# Side-chain changes at the interface between a nanobody and TusC

## The starting design and its footprint

The starting design is a 121-residue nanobody that lies across a helical face of TusC, a protein from Enterobacterales, and reaches onto the neighbouring strands. All structures and binding effects described here are model predictions, and experiments might show otherwise.

Target sequence: MKSIAFIFTNGPYGNTSSSEGLDLLLAISSLSKSNKIGVFFISDGVLLLLSKQQPAKILAKNFTVKFSILSIYDINQIYMCADSAMERGLNSNIEYILDFEFLSAKYLRHYLSKYNVILTF

Starting nanobody sequence: EVQLVESGGGLVQAGGFLRLSCELRGSTLRNSVMAWFRQAPGKEREFVAGMRSIAVYAEFVKGRFTISRDNAKSTVYLQMSSLKPEDTAIYFCARVDMNYDGDSLELLEYWGRGTQVTVSS

The two are predicted to dock like this:
Amino acid sequence: MKSIAFIFTNGPYGNTSSSEGLDLLLAISSLSKSNKIGVFFISDGVLLLLSKQQPAKILAKNFTVKFSILSIYDINQIYMCADSAMERGLNSNIEYILDFEFLSAKYLRHYLSKYNVILTF
Amino acid sequence: EVQLVESGGGLVQAGGFLRLSCELRGSTLRNSVMAWFRQAPGKEREFVAGMRSIAVYAEFVKGRFTISRDNAKSTVYLQMSSLKPEDTAIYFCARVDMNYDGDSLELLEYWGRGTQVTVSS
């Protein structure tokens, strides 16, 4: 079984990398339905899942809200780097757009080693 | 109705070059995600490269392949260089249309019939 990891390293502001990455994630995973899909958030990418910045912009903003679609498409292997989150003041008490598992940077690298294809954004 | 037609495959020696083309008939490239996959005999189909505004590549490509698009010609290319025998496969062009109406997301997938690439040592 082929497996594909999608790694998000850029935040929601300042460039279009993460917006394009999400659309590529949805499209490529659709084409690869028999594959194991993992989604990883590290560095500034951990900011993509914050729901708090969404209430003021929810009617006008389409980008980060679309991450919630992953659960509908049965993409459940979703991880966030705990070290990156801690560096940015994020913890388990914050409201996020979807469910995921925190992993240490070390264990996150171990998980990534199990994927055949790694795509970074 | 919508058709993807690959061409440009063939037999080439290791270290050689090929340019694959994928012509879209019955529609335009517009904002679609286009991708190349490959399937070697006895193996599962695997992701090679994909793009909409930005290009992403499987790690095994390692700078040897370039995906590009010409919207005026409704054509997507895969420029392949430094070819190796392990690149021998049928190469498939794929397209995903993403239709989001604010409530739901529809993904429409299209596949070409493939073009054979054979790399001899």

Residues are numbered sequentially along each chain, without an antibody numbering scheme. The binder's CDR2 meets target E20 and D23 through R52 and S53, while its I54, V56 and A58 cover a hydrophobic patch formed by target L24, V117, L119 and F121. V33 of CDR1 rests on target L24 and A27. CDR3 runs along the target helix from D23 to L31 and extends to I69 and Y73. The framework contributes F37 and W111 against target L31, F47 against target I28 and L119, and E44 and E46 at the target's N-terminus.

Each variant is made from, and compared with, the best design so far, called the template. Every change is in the binder.

## CDR3 and the shorter loops against the target helices

The first change, M98P, replaces a CDR3 methionine that packs against target D23 and L26. According to the prediction, it makes the binder much worse at holding the target. Proline keeps no steady target contact, and binder I54 leaves target L24, although binder L107 gains L26 and S30. The ring probably lacks the reach of methionine and may also constrain the loop.

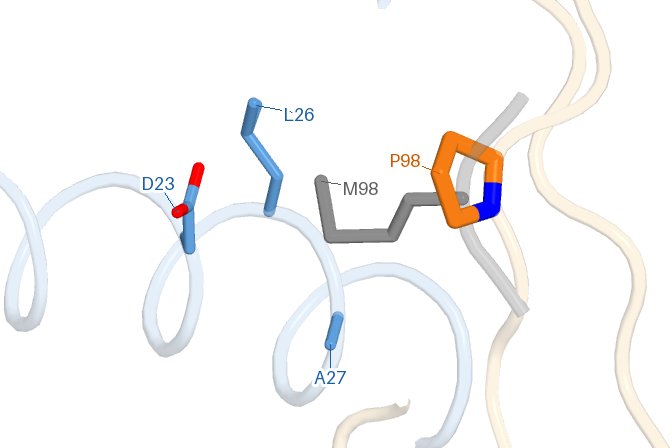
M98P beside target D23, L26 and A27, with the old side chain in gray, the new one in orange and target residues in blue. Dashes in these pictures mark polar contacts in a single prediction; some don't hold up in repeat predictions, and the text doesn't count them.

A35Y and S53R are introduced together. A35, in CDR1, only grazes target L31, whereas S53 packs against target E20 and hydrogen-bonds to it. The pair is predicted to make the binder bind far worse. No reliable bound arrangement emerges, so new contacts cannot be read. Both side chains grow considerably, and crowding at either site could be responsible.

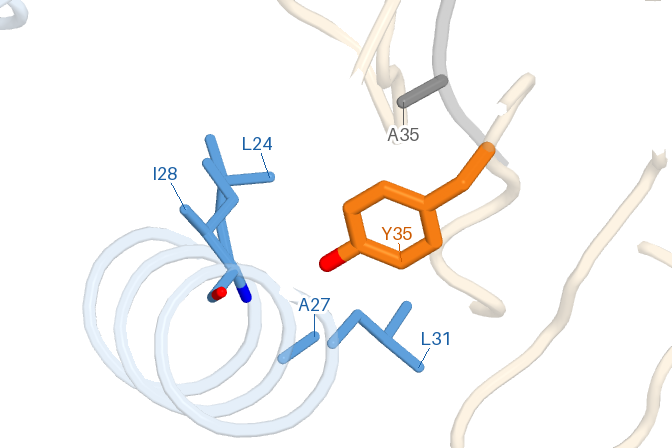
A35Y with target L24, A27, I28 and L31.

M98Y and L105Y place two tyrosines in CDR3. M98 lies on target D23 and L26, and L105 lies on L26 and I69, with a backbone hydrogen bond to target Y73. Relative to the template, this variant is predicted to bind worse. Y98 retains only target L26, Y105 shifts to target I72 and loses the hydrogen bond, and several CDR2 contacts rearrange. The rigid rings may fit the helical surface poorly, though their effects cannot be separated.

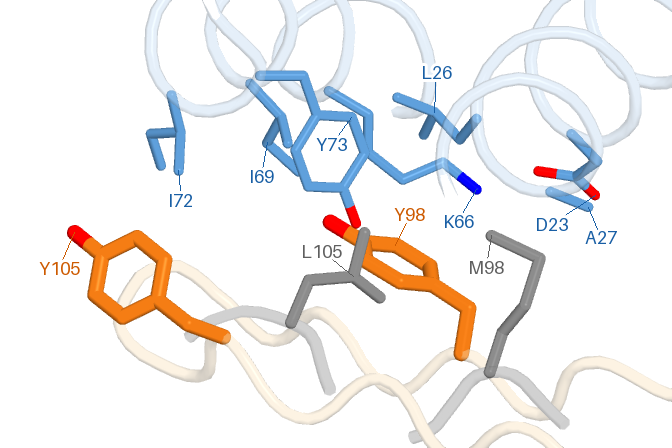
M98Y and L105Y with target residues including D23, L26, I69, I72 and Y73.

L107V shortens a CDR3 leucine that rests on target Y73. When it is introduced, predicted binding holds steady. Valine only brushes target S30 and Y73, while binder L105 now packs on Y73, which may make up for the lost reach.

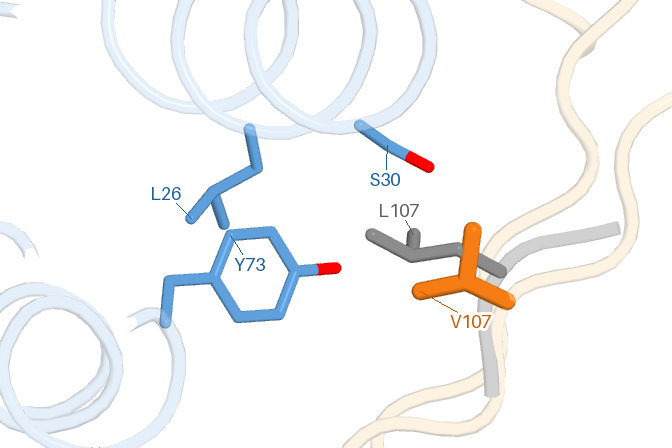
L107V with target L26, S30 and Y73.

The next variant combines Y100F, at a CDR3 tyrosine in marginal contact with target N62 and I69, with L107F, at the leucine on target Y73. It shows reduced binding in the prediction. Yet F100 packs on target I69, and F107 on L26, S30 and Y73. Binder I54 does lose target F121, so a local gain may come at the expense of fit elsewhere, but neither change can be singled out.

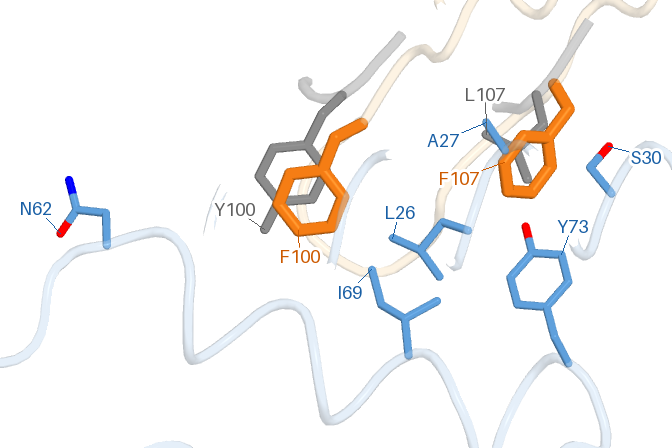
L107F and Y100F with target residues including L26, S30, I69 and Y73.

## CDR1 and the edges of CDR2

M34A trims a CDR1 methionine that has no steady contact with the target. According to the prediction, it makes the binder better at holding the target. Alanine makes no steady contact either, and binder S53 stops packing on target E20, so the contacts do not explain the gain. This position usually faces the nanobody's core, and an indirect effect on the loops is plausible. M34A is carried forward in the template.

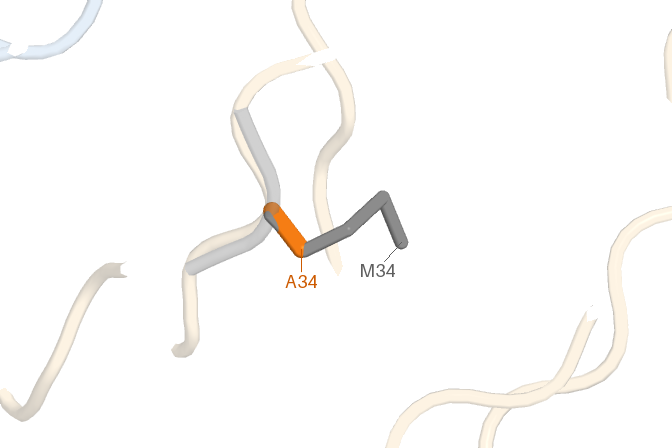
M34A, with no target residue near enough to be drawn.

V33T makes a valine on target L24 and A27 more polar, while G50T adds a side chain at a CDR2 glycine that just reaches target L24. Together they are expected to make the binder bind much worse. The complex no longer adopts a dependable pose. A hydroxyl facing nonpolar residues could be costly, as could added bulk where glycine leaves space.

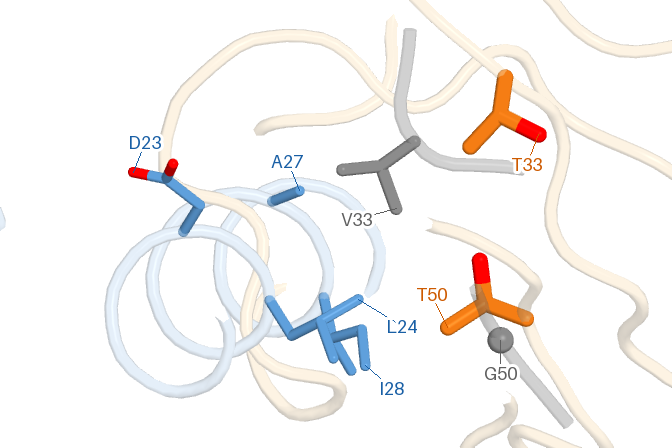
V33T and G50T, overlaid on the earlier design's pose, with target D23, L24, A27 and I28.

A58R alters the CDR2 alanine on target V117, and the accompanying L107I alters the leucine on target Y73. Relative to the template, this variant is expected to bind about the same. R58 still packs on target V117, I107 touches target S30 as well as Y73, and binder M98 gains target A27. Arginine may offer its aliphatic stem to the valine while leaving its charge in solvent.

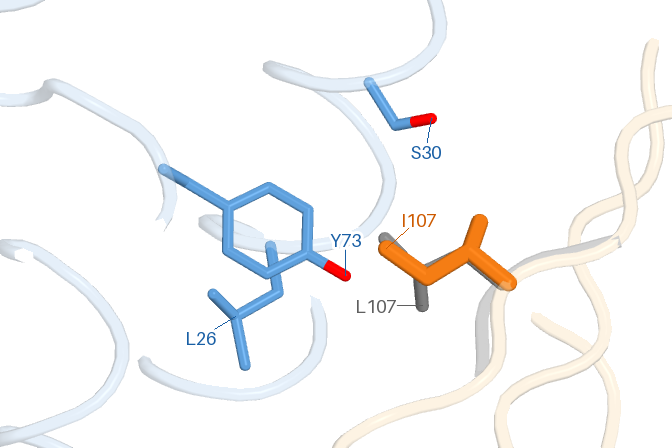
L107I with target L26, S30 and Y73.

L107I is next paired with G50Q, so the residues replaced are the leucine on target Y73 and the glycine bordering target L24. With both introduced, predicted binding declines sharply, and the binder cannot be placed with confidence. Since L107I was tolerated in the preceding variant, glutamine is the likelier cause, perhaps because position 50 has little room for it.

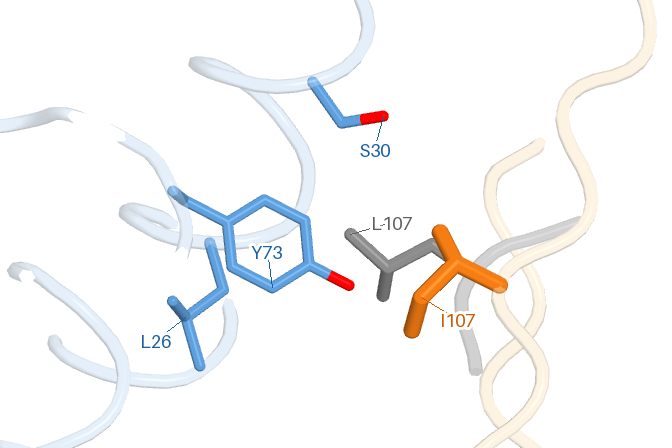
L107I, overlaid on the earlier design's pose, with target L26, S30 and Y73.

Y57F removes the hydroxyl from a CDR2 tyrosine that skims target I118 and L119. The variant shows essentially unchanged binding in the model. Phenylalanine skims the same residues, and binder S53 resumes packing on target E20. The hydroxyl appears to contribute little.

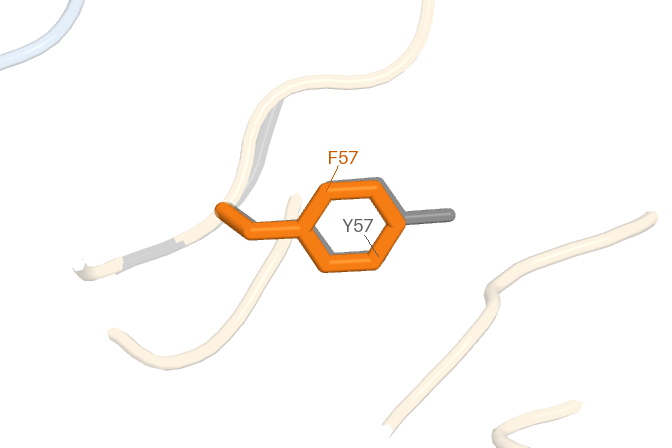
Y57F, with no target residue within drawing distance.

M51Y replaces a CDR2 methionine with only a glancing contact to target L24. According to the prediction, it leaves the binder no better or worse at holding the target. Tyrosine has the same faint contact, suggesting that this side chain, unlike its neighbour at 50, points largely away from the interface.

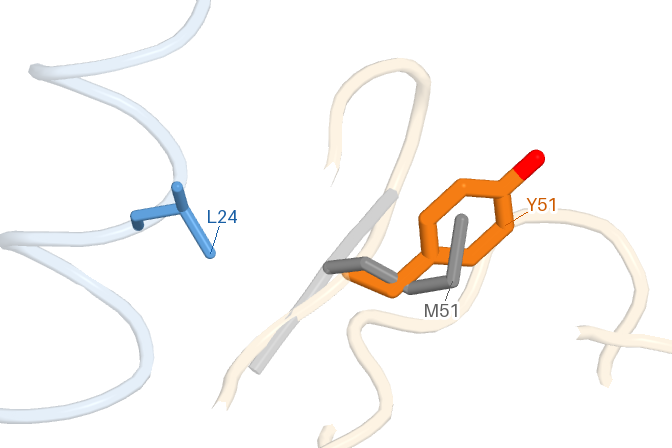
M51Y with target L24.

## CDR2 at the acidic end of the helix

R52T removes an arginine that forms salt bridges with target E20 and D23 and packs on D23. It comes with M98I, at the methionine on target D23 and L26. The pair is predicted to make no real difference to binding. T52 hydrogen-bonds to target E20 and packs on L24, I98 keeps only D23, and binder V33 moves from target L24 to D23. Threonine's contacts may compensate for the salt bridges, although opposing effects of the two changes are also possible.

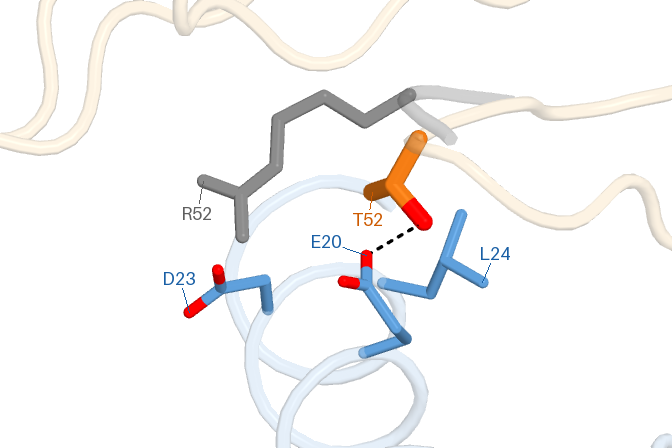
R52T with target E20, D23 and L24.

S53Y and I54P change adjacent CDR2 residues: the serine that hydrogen-bonds to target E20, and the isoleucine lying on target E20, L24 and F121. Relative to the template, this variant is predicted to bind far worse. No credible pose is obtained. Tyrosine may be too large for the site, while proline removes a backbone NH and could reshape the turn.

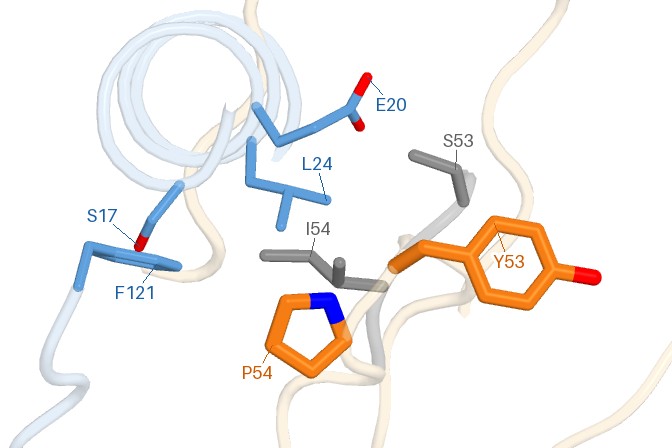
S53Y and I54P, overlaid on the earlier design's pose, with target S17, E20, L24 and F121.

R52T is then combined with S53A, replacing both the arginine bridging target E20 and D23 and the serine bonded to E20. When these changes are introduced, predicted binding improves. T52 again hydrogen-bonds to target E20 and packs on L24, and A53 both packs on E20 and bonds to it through the backbone. Binder V33 and I54 release target L24, while in the framework E44 gains a salt bridge with target K36 and F47 reaches target I4.

Smaller side chains may let the loop settle more snugly around the glutamate. Neither change is tested alone, so the gain belongs to the pair, and both enter the template.

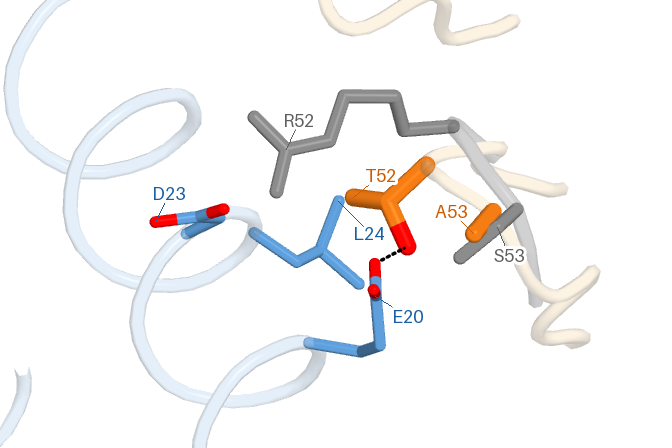
R52T and S53A with target E20, D23 and L24.

T52L replaces the new threonine, which bonds to target E20 and rests on L24. This variant shows reduced binding in the prediction. Leucine packs on target D23 instead, and binder A53 stops packing on E20, although binder V33 regains target L24. Both arginine and threonine give E20 a polar partner, which leucine cannot, and this probably accounts for the decline.

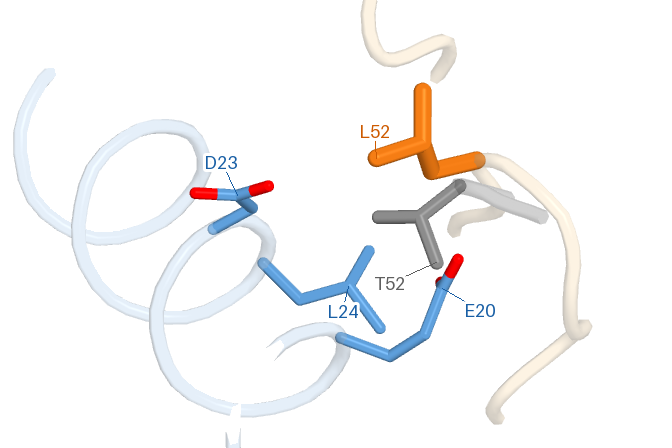
T52L with target E20, D23 and L24.

## CDR3 and CDR2 on the hydrophobic surfaces

L105G removes the CDR3 side chain lying on target L26 and I69. According to the prediction, the binder holds the target about as well as before. Glycine merely grazes target I69, I72 and Y73, binder M98 loses target L26, and binder L107 loses target Y73. That so much packing can go suggests that this stretch of CDR3 contributes little.

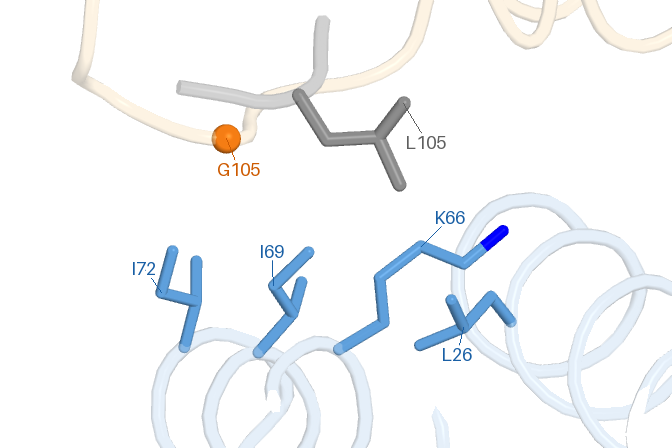
L105G with target L26, K66, I69 and I72.

V56F enlarges the CDR2 valine set among target L24, L119 and F121, and M98P again replaces the methionine on target D23 and L26. The combination is expected to make the binder bind much worse, and it yields no trustworthy pose. M98P alone was already very unfavourable in the model, so whether phenylalanine overfills the site at 56 remains open.

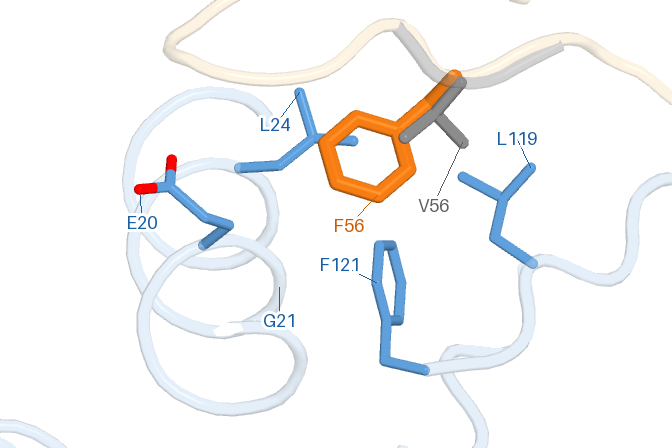
V56F, overlaid on the earlier design's pose, with target E20, G21, L24, L119 and F121.

G50L and A53L put leucines at the glycine bordering target L24 and at the alanine that packs on, and bonds through its backbone to, target E20. Relative to the template, this variant has far weaker predicted binding. L50 packs on target L24 and I28, and L53 keeps both interactions with E20. However, binder F47 loses target L119, A58 loses target V117, and E44 loses its salt bridge with target K36. The added bulk, from either leucine or both, may lever the binder off the target's strands.

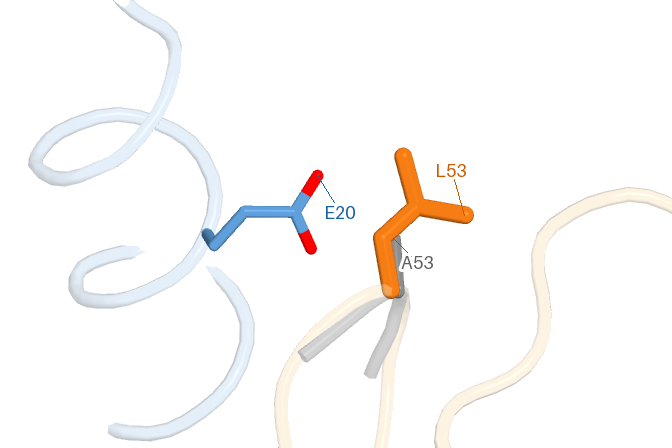
A53L with target E20.

## What TusC asks of a binder

The best design carries M34A, R52T and S53A. It is predicted to bind far better than the starting design, with a confidently modelled interface.

Final nanobody sequence: EVQLVESGGGLVQAGGFLRLSCELRGSTLRNSVAAWFRQAPGKEREFVAGMTAIAVYAEFVKGRFTISRDNAKSTVYLQMSSLKPEDTAIYFCARVDMNYDGDSLELLEYWGRGTQVTVSS

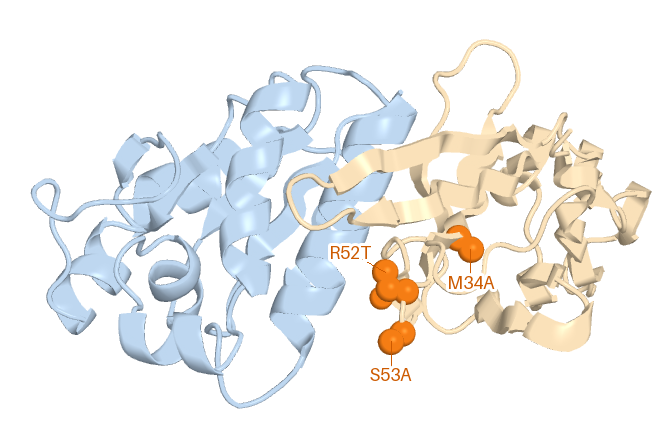
The whole final complex, with the target in pale blue, the binder in pale orange and the side chains that differ from the start as orange spheres.

The predictions favour a compact CDR2 at target E20: a hydrogen-bond donor such as threonine at binder position 52, together with alanine at 53, whose backbone also engages the glutamate. Salt bridges are not required here. They also favour alanine over methionine at 34, away from the contact surface.

Much of the remaining interface is hydrophobic. Binder F47, I54 and V56 cover target I28, L24, L119 and F121 between them, V33 and V96 lie on target A27, and F37, A94, V96 and W111 surround target L31. Around this surface, binder E44 and E46 pair with target K36 and K2, and E109 bonds to target S30. None of these binder residues is varied alone, so their importance is inferred mainly from the structure. Position 98 suits a nonpolar chain able to reach target D23, whereas 51, 57, 58, 105 and 107 each tolerate some change without a predicted gain.

The predictions disfavour proline at 98 and leucine at 52. They also argue against a side chain at 50, a large residue at 53 and added aromatic bulk in CDR3, although that evidence comes from paired changes. Overall they favour close fit over extra contact, since larger side chains that touch more of TusC repeatedly coincide with lost packing elsewhere.